Client: A lone phenylalanine sits among leucines and acidic residues at a site on my target, a helix-turn-helix domain-containing protein from Flavobacteriaceae.

Target: MSLQFITNDRFLFDINLITKRKIFTLTETDGKNLLNQLTLFMTEEKPYLDGAISLTAIAGSLDVNPKALSFVINEHLHKNFNNYINDWRIEEVKKRLNNKEYNQLKMLTIAFECGFNSKSTFNLAFKRATGLSPTEYRKL

Starting nanobody: QLQLVESGGGLVQAGGSLRLSCTASGSVLNMGWFRQGPGKEREFVAYIKWVFGNTYYADSVKGRFTISRDNAKNTLYLQMNSLKSEDTAVYYCAARSFRRRDEEVWGKGTRVTVSS

Here is the predicted structure of the unmutated complex.
């Protein structure tokens, strides 16, 4: 029984929120709208390439409460913010690995250009996303 | 190069209704309607936050005008009811995008004339 999802939506809906200082309330439609705008923002502006990007910065760019943004990422995508950003970074790495213009760059150089700040974080995220180490993936 | 195209203006009798539309060519953060009557400065009419749909109205139009949006069509609407001669103006759509939050983009406007 998935009472936590049903109860969460009804509970938040039944607690009338006025203005920005209310407990945030997200209808299913509000969640979908925020997720769509987040995806557009990520695609168009590629904020994940900035190694210093934060939940607060992205929420500010979308003109929404950071708690609302975190909630949507957790509840709809089943990820925390860091994993969400790193998944976008890994997709960009994969794109560059398939681009001949990047054939001469070392893997770690590509990773840092995609916003990763450490080798260990990159290797963990890459293997989680692809099932392979970066070296194994590049051989394909 | 966000572009805004308004439509729906025209001539209408006092007490009548009219619906304006504004389609954006790209992603928008917030959108609103402004108007400029004959011999007057441009004034705020209504505003909507794009993500959650929070709405704001000038006192002069509260209860008569309704702003709305359709996220899927990337389109802003203004339903104008109980029109008065004072509502005669060129109506402008305005929007902000993600990157240039301090920079507003404006449509060319659509004329609304309310006859008695």
């Amino acid at each position: 029984m998935s009472l936590q999802f049903i109860t969460n939506d009804r509970f938040l809906f039944d607690i009338n929120l006025i203005t920005k200082r209310k407990i945030f309330t997200l209808t299913e439609t509000d969640g979908k709208n925020l997720l769509n705008q987040l995806t557009l923002f990520m695609t168009e502006e590629k904020p994940y390439l900035d190694g210093a990007i934060s939940l607060t910065a992205i929420a500010g760019s979308l003109d929404v409460n950071p708690k609302a943004l975190s909630f949507v990422i957790n509840e709809h995508l089943h990820k925390n913010f860091n994993n969400y950003i790193n998944d976008w970074r890994i997709e960009e790495v994969k794109k560059r690995l398939n681009n001949k213009e990047y054939n001469q760059l070392k893997m770690l150089t590509i990773a840092f250009e995609c916003g990763f700040n450490s080798k260990s974080t990159f290797n963990l995220a890459f293997k989680r996303a692809t099932g392979l180490s970066p070296t194994e993936y590049r051989k394909l | 190069q966000l572009q805004l195209v308004e439509s729906g203006g025209g001539l209408v009798q006092a007490g009548g209704s009219l619906r304006l539309s504004c389609t954006a060519s790209g992603s928008v953060l917030n959108m609103g309607w402004f108007r400029q009557g004959p011999g007057k400065e441009r004034e705020f009419v209504a505003y909507i936050k794009w993500v959650f749909g929070n709405t704001y109205y000038a006192d002069s139009v509260k209860g008569r005008f309704t702003i709305s949006r359709d996220n899927a069509k990337n389109t802003l609407y203004l339903q104008m009811n109980s029109l008065k001669s004072e509502d005669t103006a060129v109506y402008y759509c305005a929007a902000r995008s993600f990157r240039r939050r301090d920079e507003e983009v404006w449509g060319k406007g659509t004329r609304v004339t309310v006859s008695s």

Consultant: Every structure and binding outcome here is computed rather than measured. Numbering is sequential along each chain, with no antibody scheme.

Initially, binder F98 rests on target L40, F41 and L62, while binder V51 and F52 cover a patch around L34 and V64. Binder K49 and R99 form salt bridges with target D63 and E45, respectively.

Client: Does the binder mutation R101K make binding less effective?

Consultant: No, it is predicted to be about equally effective, so the starting design remains the incumbent. Neither side chain steadily touches the target. The pose shifts, bringing binder F34 against target L12 and breaking R99's salt bridge.

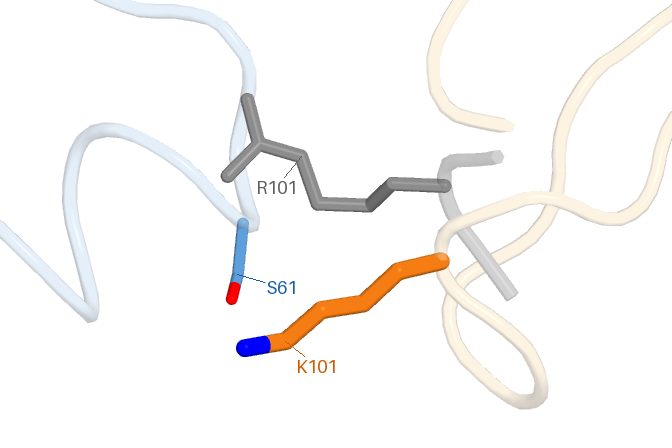
R101K near target S61, with the old side chain gray, the new one orange and the target blue. Throughout, dashed lines are the polar contacts of just the one model drawn; the text follows the consensus of the predictions, so the two can differ.

Client: Briefly, what does F98Y do to binding?

Consultant: It impairs predicted binding and is dropped. The variant has no reliable pose. Phenylalanine lies against target L40, F41 and L62, a nonpolar surface that may accommodate an added hydroxyl poorly.

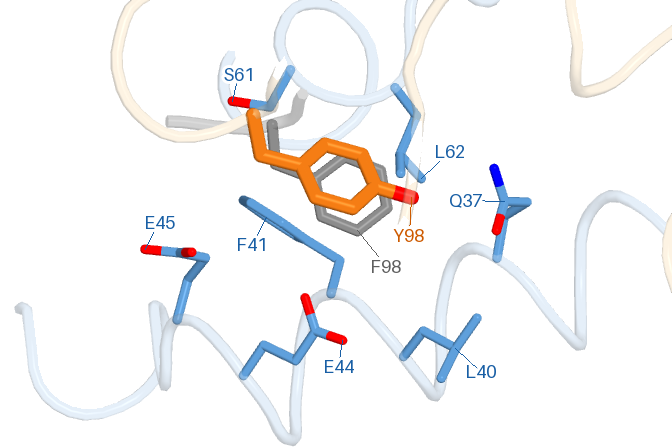
F98Y overlaid on the earlier pose, by target L40, F41 and L62.

Client: How do you rate S27H, L29G, V51M and F52N together for affinity?

Consultant: Negative, by prediction, so the incumbent stays. The original residues supply a hydrogen bond to target E44 and packing around L62, L34 and V64. The variant cannot be placed confidently, and no single mutation can be blamed.

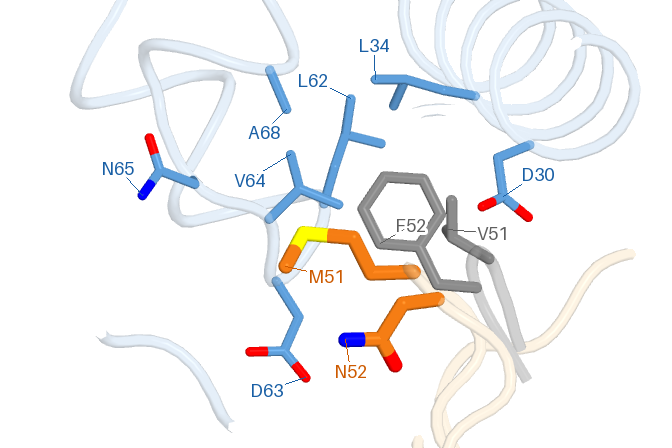
V51M and F52N overlaid near target D30, L34 and V64.

Client: Does R99Y strengthen binding?

Consultant: No, modelled binding gets weaker, so arginine stays. Tyrosine cannot form its salt bridge with target E45, and the pose becomes uncertain. Yet the R101K variant loses that bridge harmlessly, so the bulky ring may be the trouble.

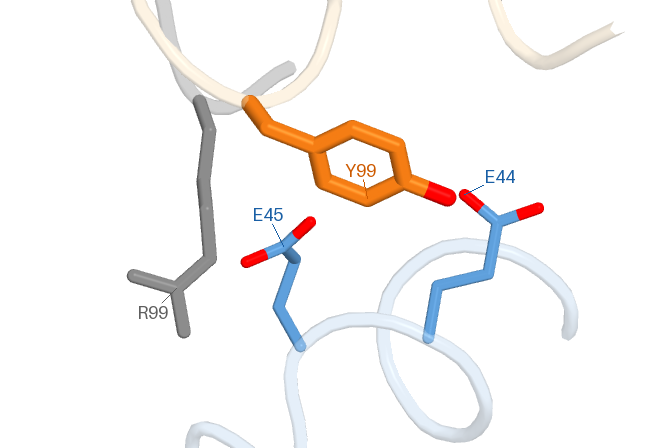
R99Y overlaid near target E44 and E45.

Client: Would binding suffer with F52N alone?

Consultant: Yes, it is expected to, so phenylalanine stays. Its ring covers target L26, D30, L34 and V64. Small, polar asparagine probably cannot replace that packing, and no clear pose emerges.

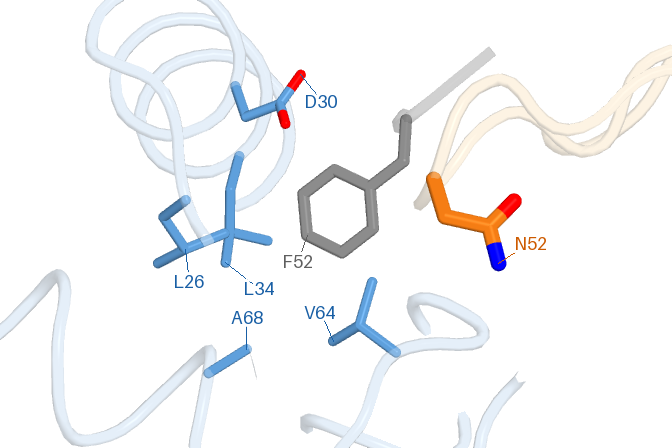
F52N overlaid near target L26, D30, L34 and V64.

Client: Does L29N render the binder less effective?

Consultant: No, it is predicted to be more effective, and this variant becomes the incumbent. Leucine leans on target L62 and D63. In a shifted pose, asparagine still meets L62 and hydrogen-bonds to the S61 backbone, suggesting that this spot rewards a polar partner.

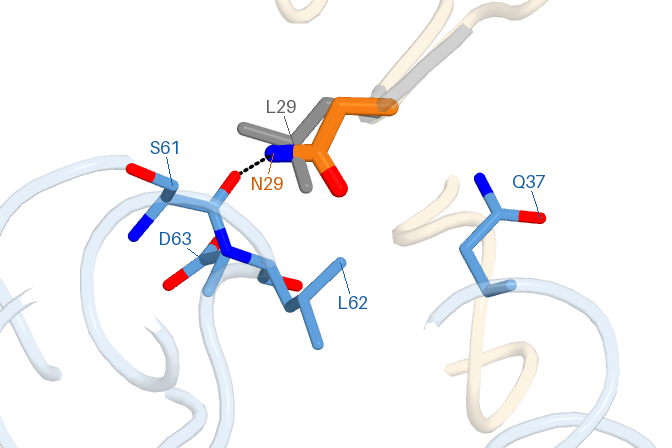
L29N beside target S61, L62 and D63.

Client: In brief, V51S and binding?

Consultant: It greatly impairs computed binding, so valine stays. Valine nestles against target L34, Q37 and V64, whereas serine yields no dependable pose, presumably because it offers too little nonpolar surface.

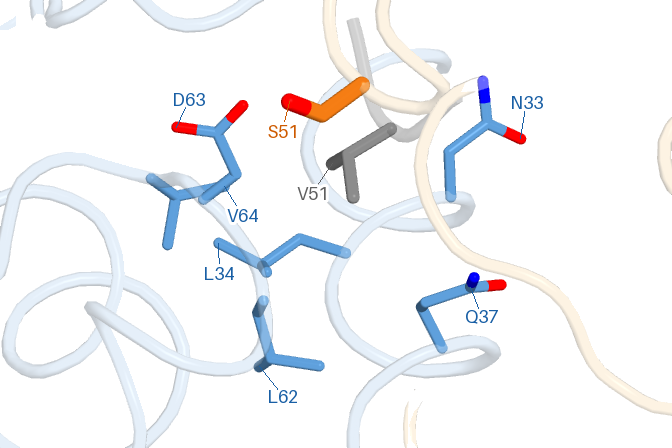
V51S overlaid near target L34, Q37 and V64.

Client: Rate S27T, Y56K, R99S and R101K together for affinity.

Consultant: Positive, in the predictions, and all four carry forward. As the pose shifts, threonine keeps the hydrogen bond to target E44 and adds packing on L40 and E44. Binder position 99 now only grazes target E45, 101 loses its faint touch on S61, and 56 has no steady contact either way. Threonine's extra methyl may help, but its contribution is not isolated.

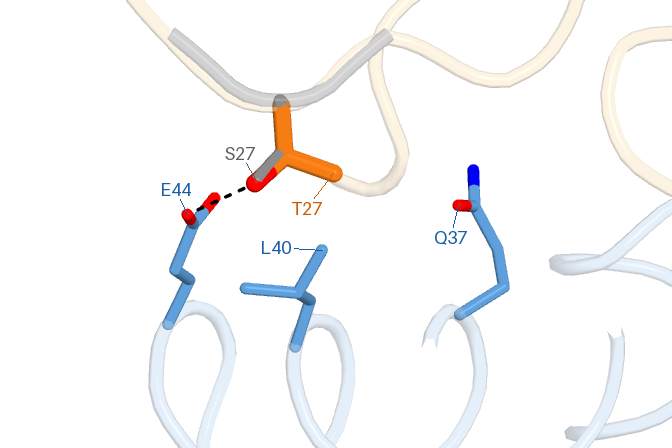
S27T beside target Q37, L40 and E44.

Client: Do N29L, Y47R, W50Y and S99H strengthen binding?

Consultant: No, predicted binding gets far weaker, and the incumbent stands. No trustworthy pose remains. Leucine cannot make asparagine's hydrogen bond to target S61. Binder Y47, W50 and S99 have little or no target contact, though their replacements could also matter.

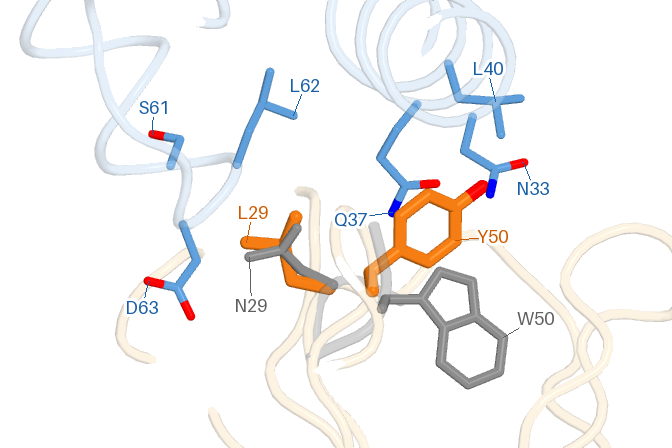
N29L and W50Y overlaid near target Q37, S61 and L62.

Client: Would binding suffer with V28H, W50Q, V51M and F98V?

Consultant: Yes, severely in the model, so none is kept. In the incumbent, V28's backbone hydrogen-bonds to target Q37, W50 brushes that residue, and V51 and F98 cover nonpolar patches. Reshaping both of those packing residues may explain why the variant has no convincing pose, but the effects cannot be separated.

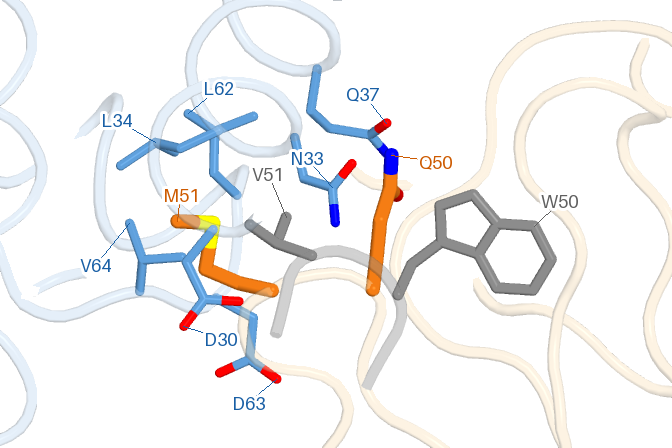
V51M and W50Q overlaid near target N33, L34, Q37 and V64.

Client: Do Y47S, K49H, F98D and S99R make the binder less effective?

Consultant: Yes, far less by prediction, and the variant is discarded. Its placement is unresolved. Histidine probably forfeits K49's salt bridge to target D63, while aspartate puts negative charge where F98 meets target F41 and acidic E45. Any of the four could contribute.

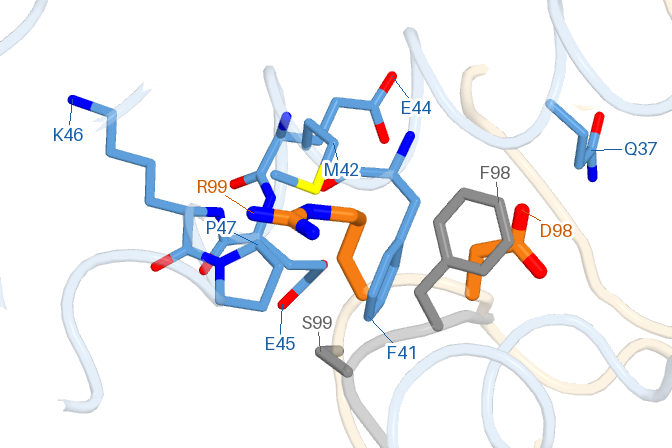
F98D and S99R overlaid near target F41, E44 and E45.

Client: Briefly, how does E104F affect binding?

Consultant: It improves modelled binding and joins the incumbent. The pose shifts, but neither residue steadily touches the target, so the contacts do not explain the gain.

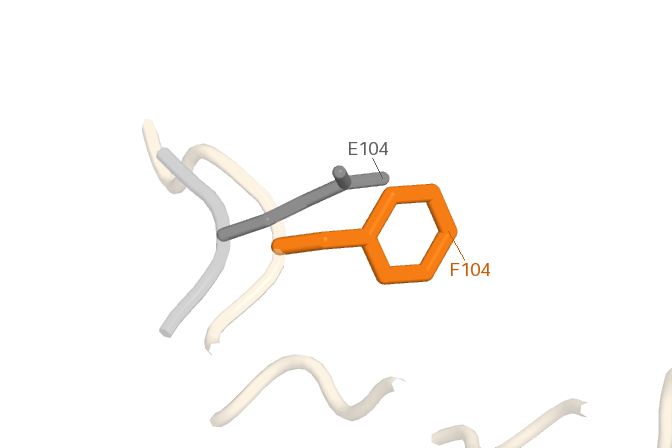
E104F, with no target residue close enough to draw.

Client: How do T27A, V51E, F52M and F98S rate for affinity?

Consultant: Strongly negative, as computed, so the incumbent holds. Alanine lacks the hydroxyl for bonding to target E44, and the other mutations replace the main nonpolar packing residues. Those combined losses plausibly account for the lack of a credible pose.

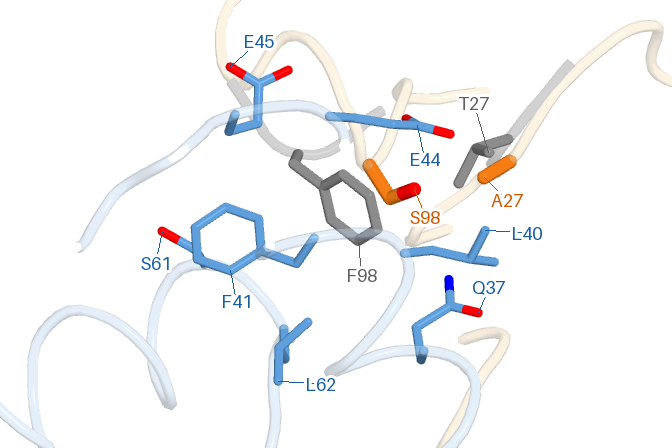
F98S and T27A overlaid near target L40, F41 and E44.

Client: Does V51Q strengthen binding?

Consultant: No, expected binding gets far weaker, and valine stays. Its packing on target L34, Q37 and V64 gives way to an uncertain pose. Since both small serine and longer glutamine fare badly, this position seems to need nonpolar character.

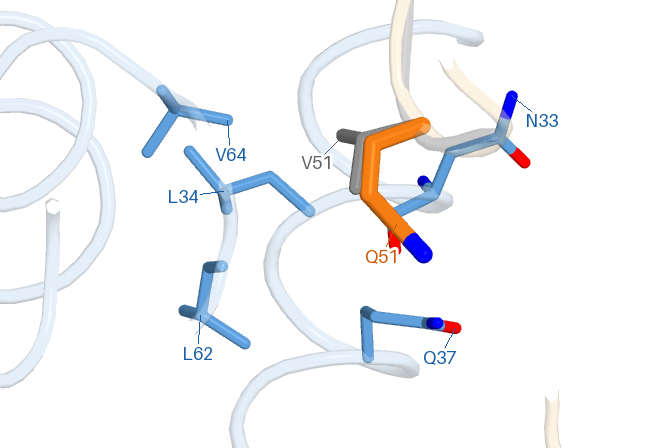
V51Q overlaid near target L34, Q37 and V64.

Client: Would binding suffer with F98Y on the present incumbent?

Consultant: Yes, predicted binding suffers, so phenylalanine stays. Tyrosine hydrogen-bonds to target Q37 and keeps F41, E45 and L62, but leaves L40. The pose shifts, and binder N29 loses its hydrogen bonds to Q37 and the L62 backbone, along with its L62 packing. A new bond apparently can cost more nearby than it earns.

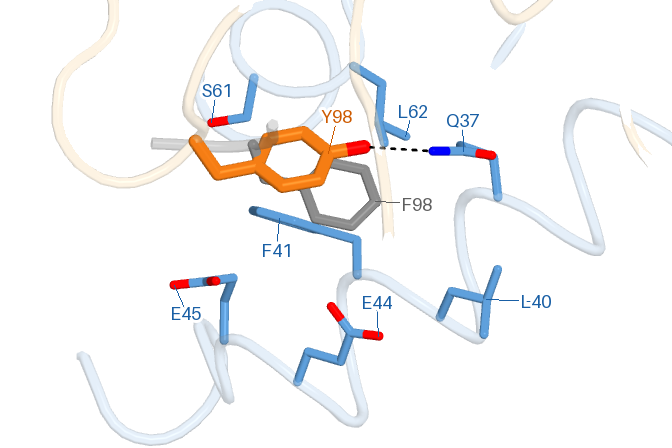
F98Y beside target Q37, L40, F41 and L62.

Client: Does N30G leave the binder less effective?

Consultant: No, more effective in the model, and it carries forward. Asparagine only skims target D63, and glycine has no steady contact. The pose shifts, so glycine's backbone freedom may help the loop settle, though direct contacts offer no explanation.

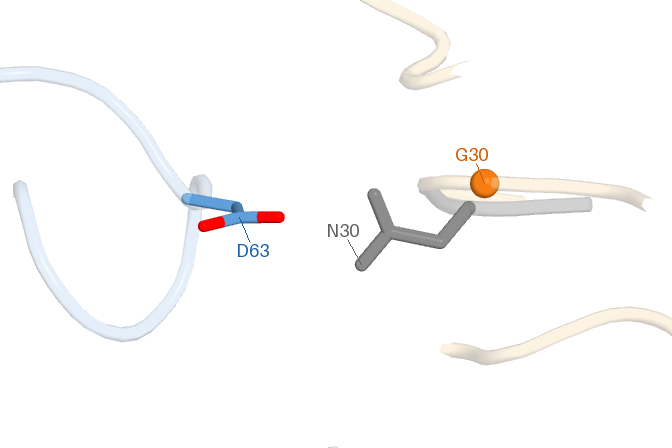
N30G near target D63.

Client: In short, what do T27S, N29L, G30N and K101R do to binding?

Consultant: They sharply impair predicted binding and are dropped. In a shifted pose, binder N30 and R101 gain hydrogen bonds to target D63 and the G60 backbone. However, serine keeps the E44 bond without threonine's packing, and leucine loses asparagine's bonds to target Q37 and the S61 and L62 backbone. The losses seem to outweigh the gains.

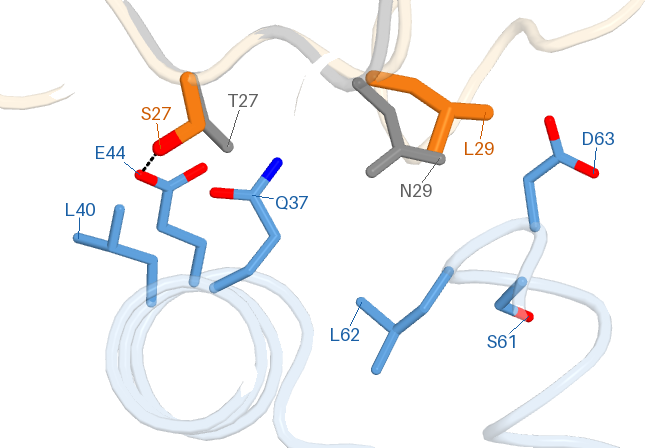
N29L and T27S beside target Q37, E44, S61 and L62.

Client: Which design is best overall?

Consultant: The incumbent, carrying S27T, L29N, N30G, Y56K, R99S, R101K and E104F: QLQLVESGGGLVQAGGSLRLSCTASGTVNGMGWFRQGPGKEREFVAYIKWVFGNTKYADSVKGRFTISRDNAKNTLYLQMNSLKSEDTAVYYCAARSFSRKDEFVWGKGTRVTVSS

It is predicted to bind far better than the start, with moderate confidence in its interface.

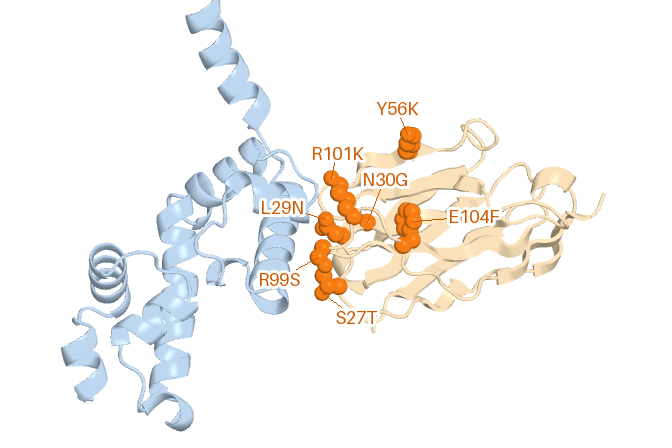
The final complex, with the target pale blue, the binder pale orange and changed side chains as orange spheres.

Client: What does this target want from a binder?

Consultant: The predictions favor nonpolar packing bordered by polar contacts. That means binder F98 on target L40, F41 and L62, with compact V51 and aromatic F52 around L34 and V64. Beside them, binder T27 hydrogen-bonds to target E44, and N29 to Q37 and the S61 and L62 backbone. Binder V28's backbone also bonds to Q37, and positive K49 pairs with D63, though neither position is tested alone. G30 and F104 are favored without steady contact.

The same predictions argue against polar side chains at binder positions 51 and 52, tyrosine at 98 or 99, and leucine in place of N29.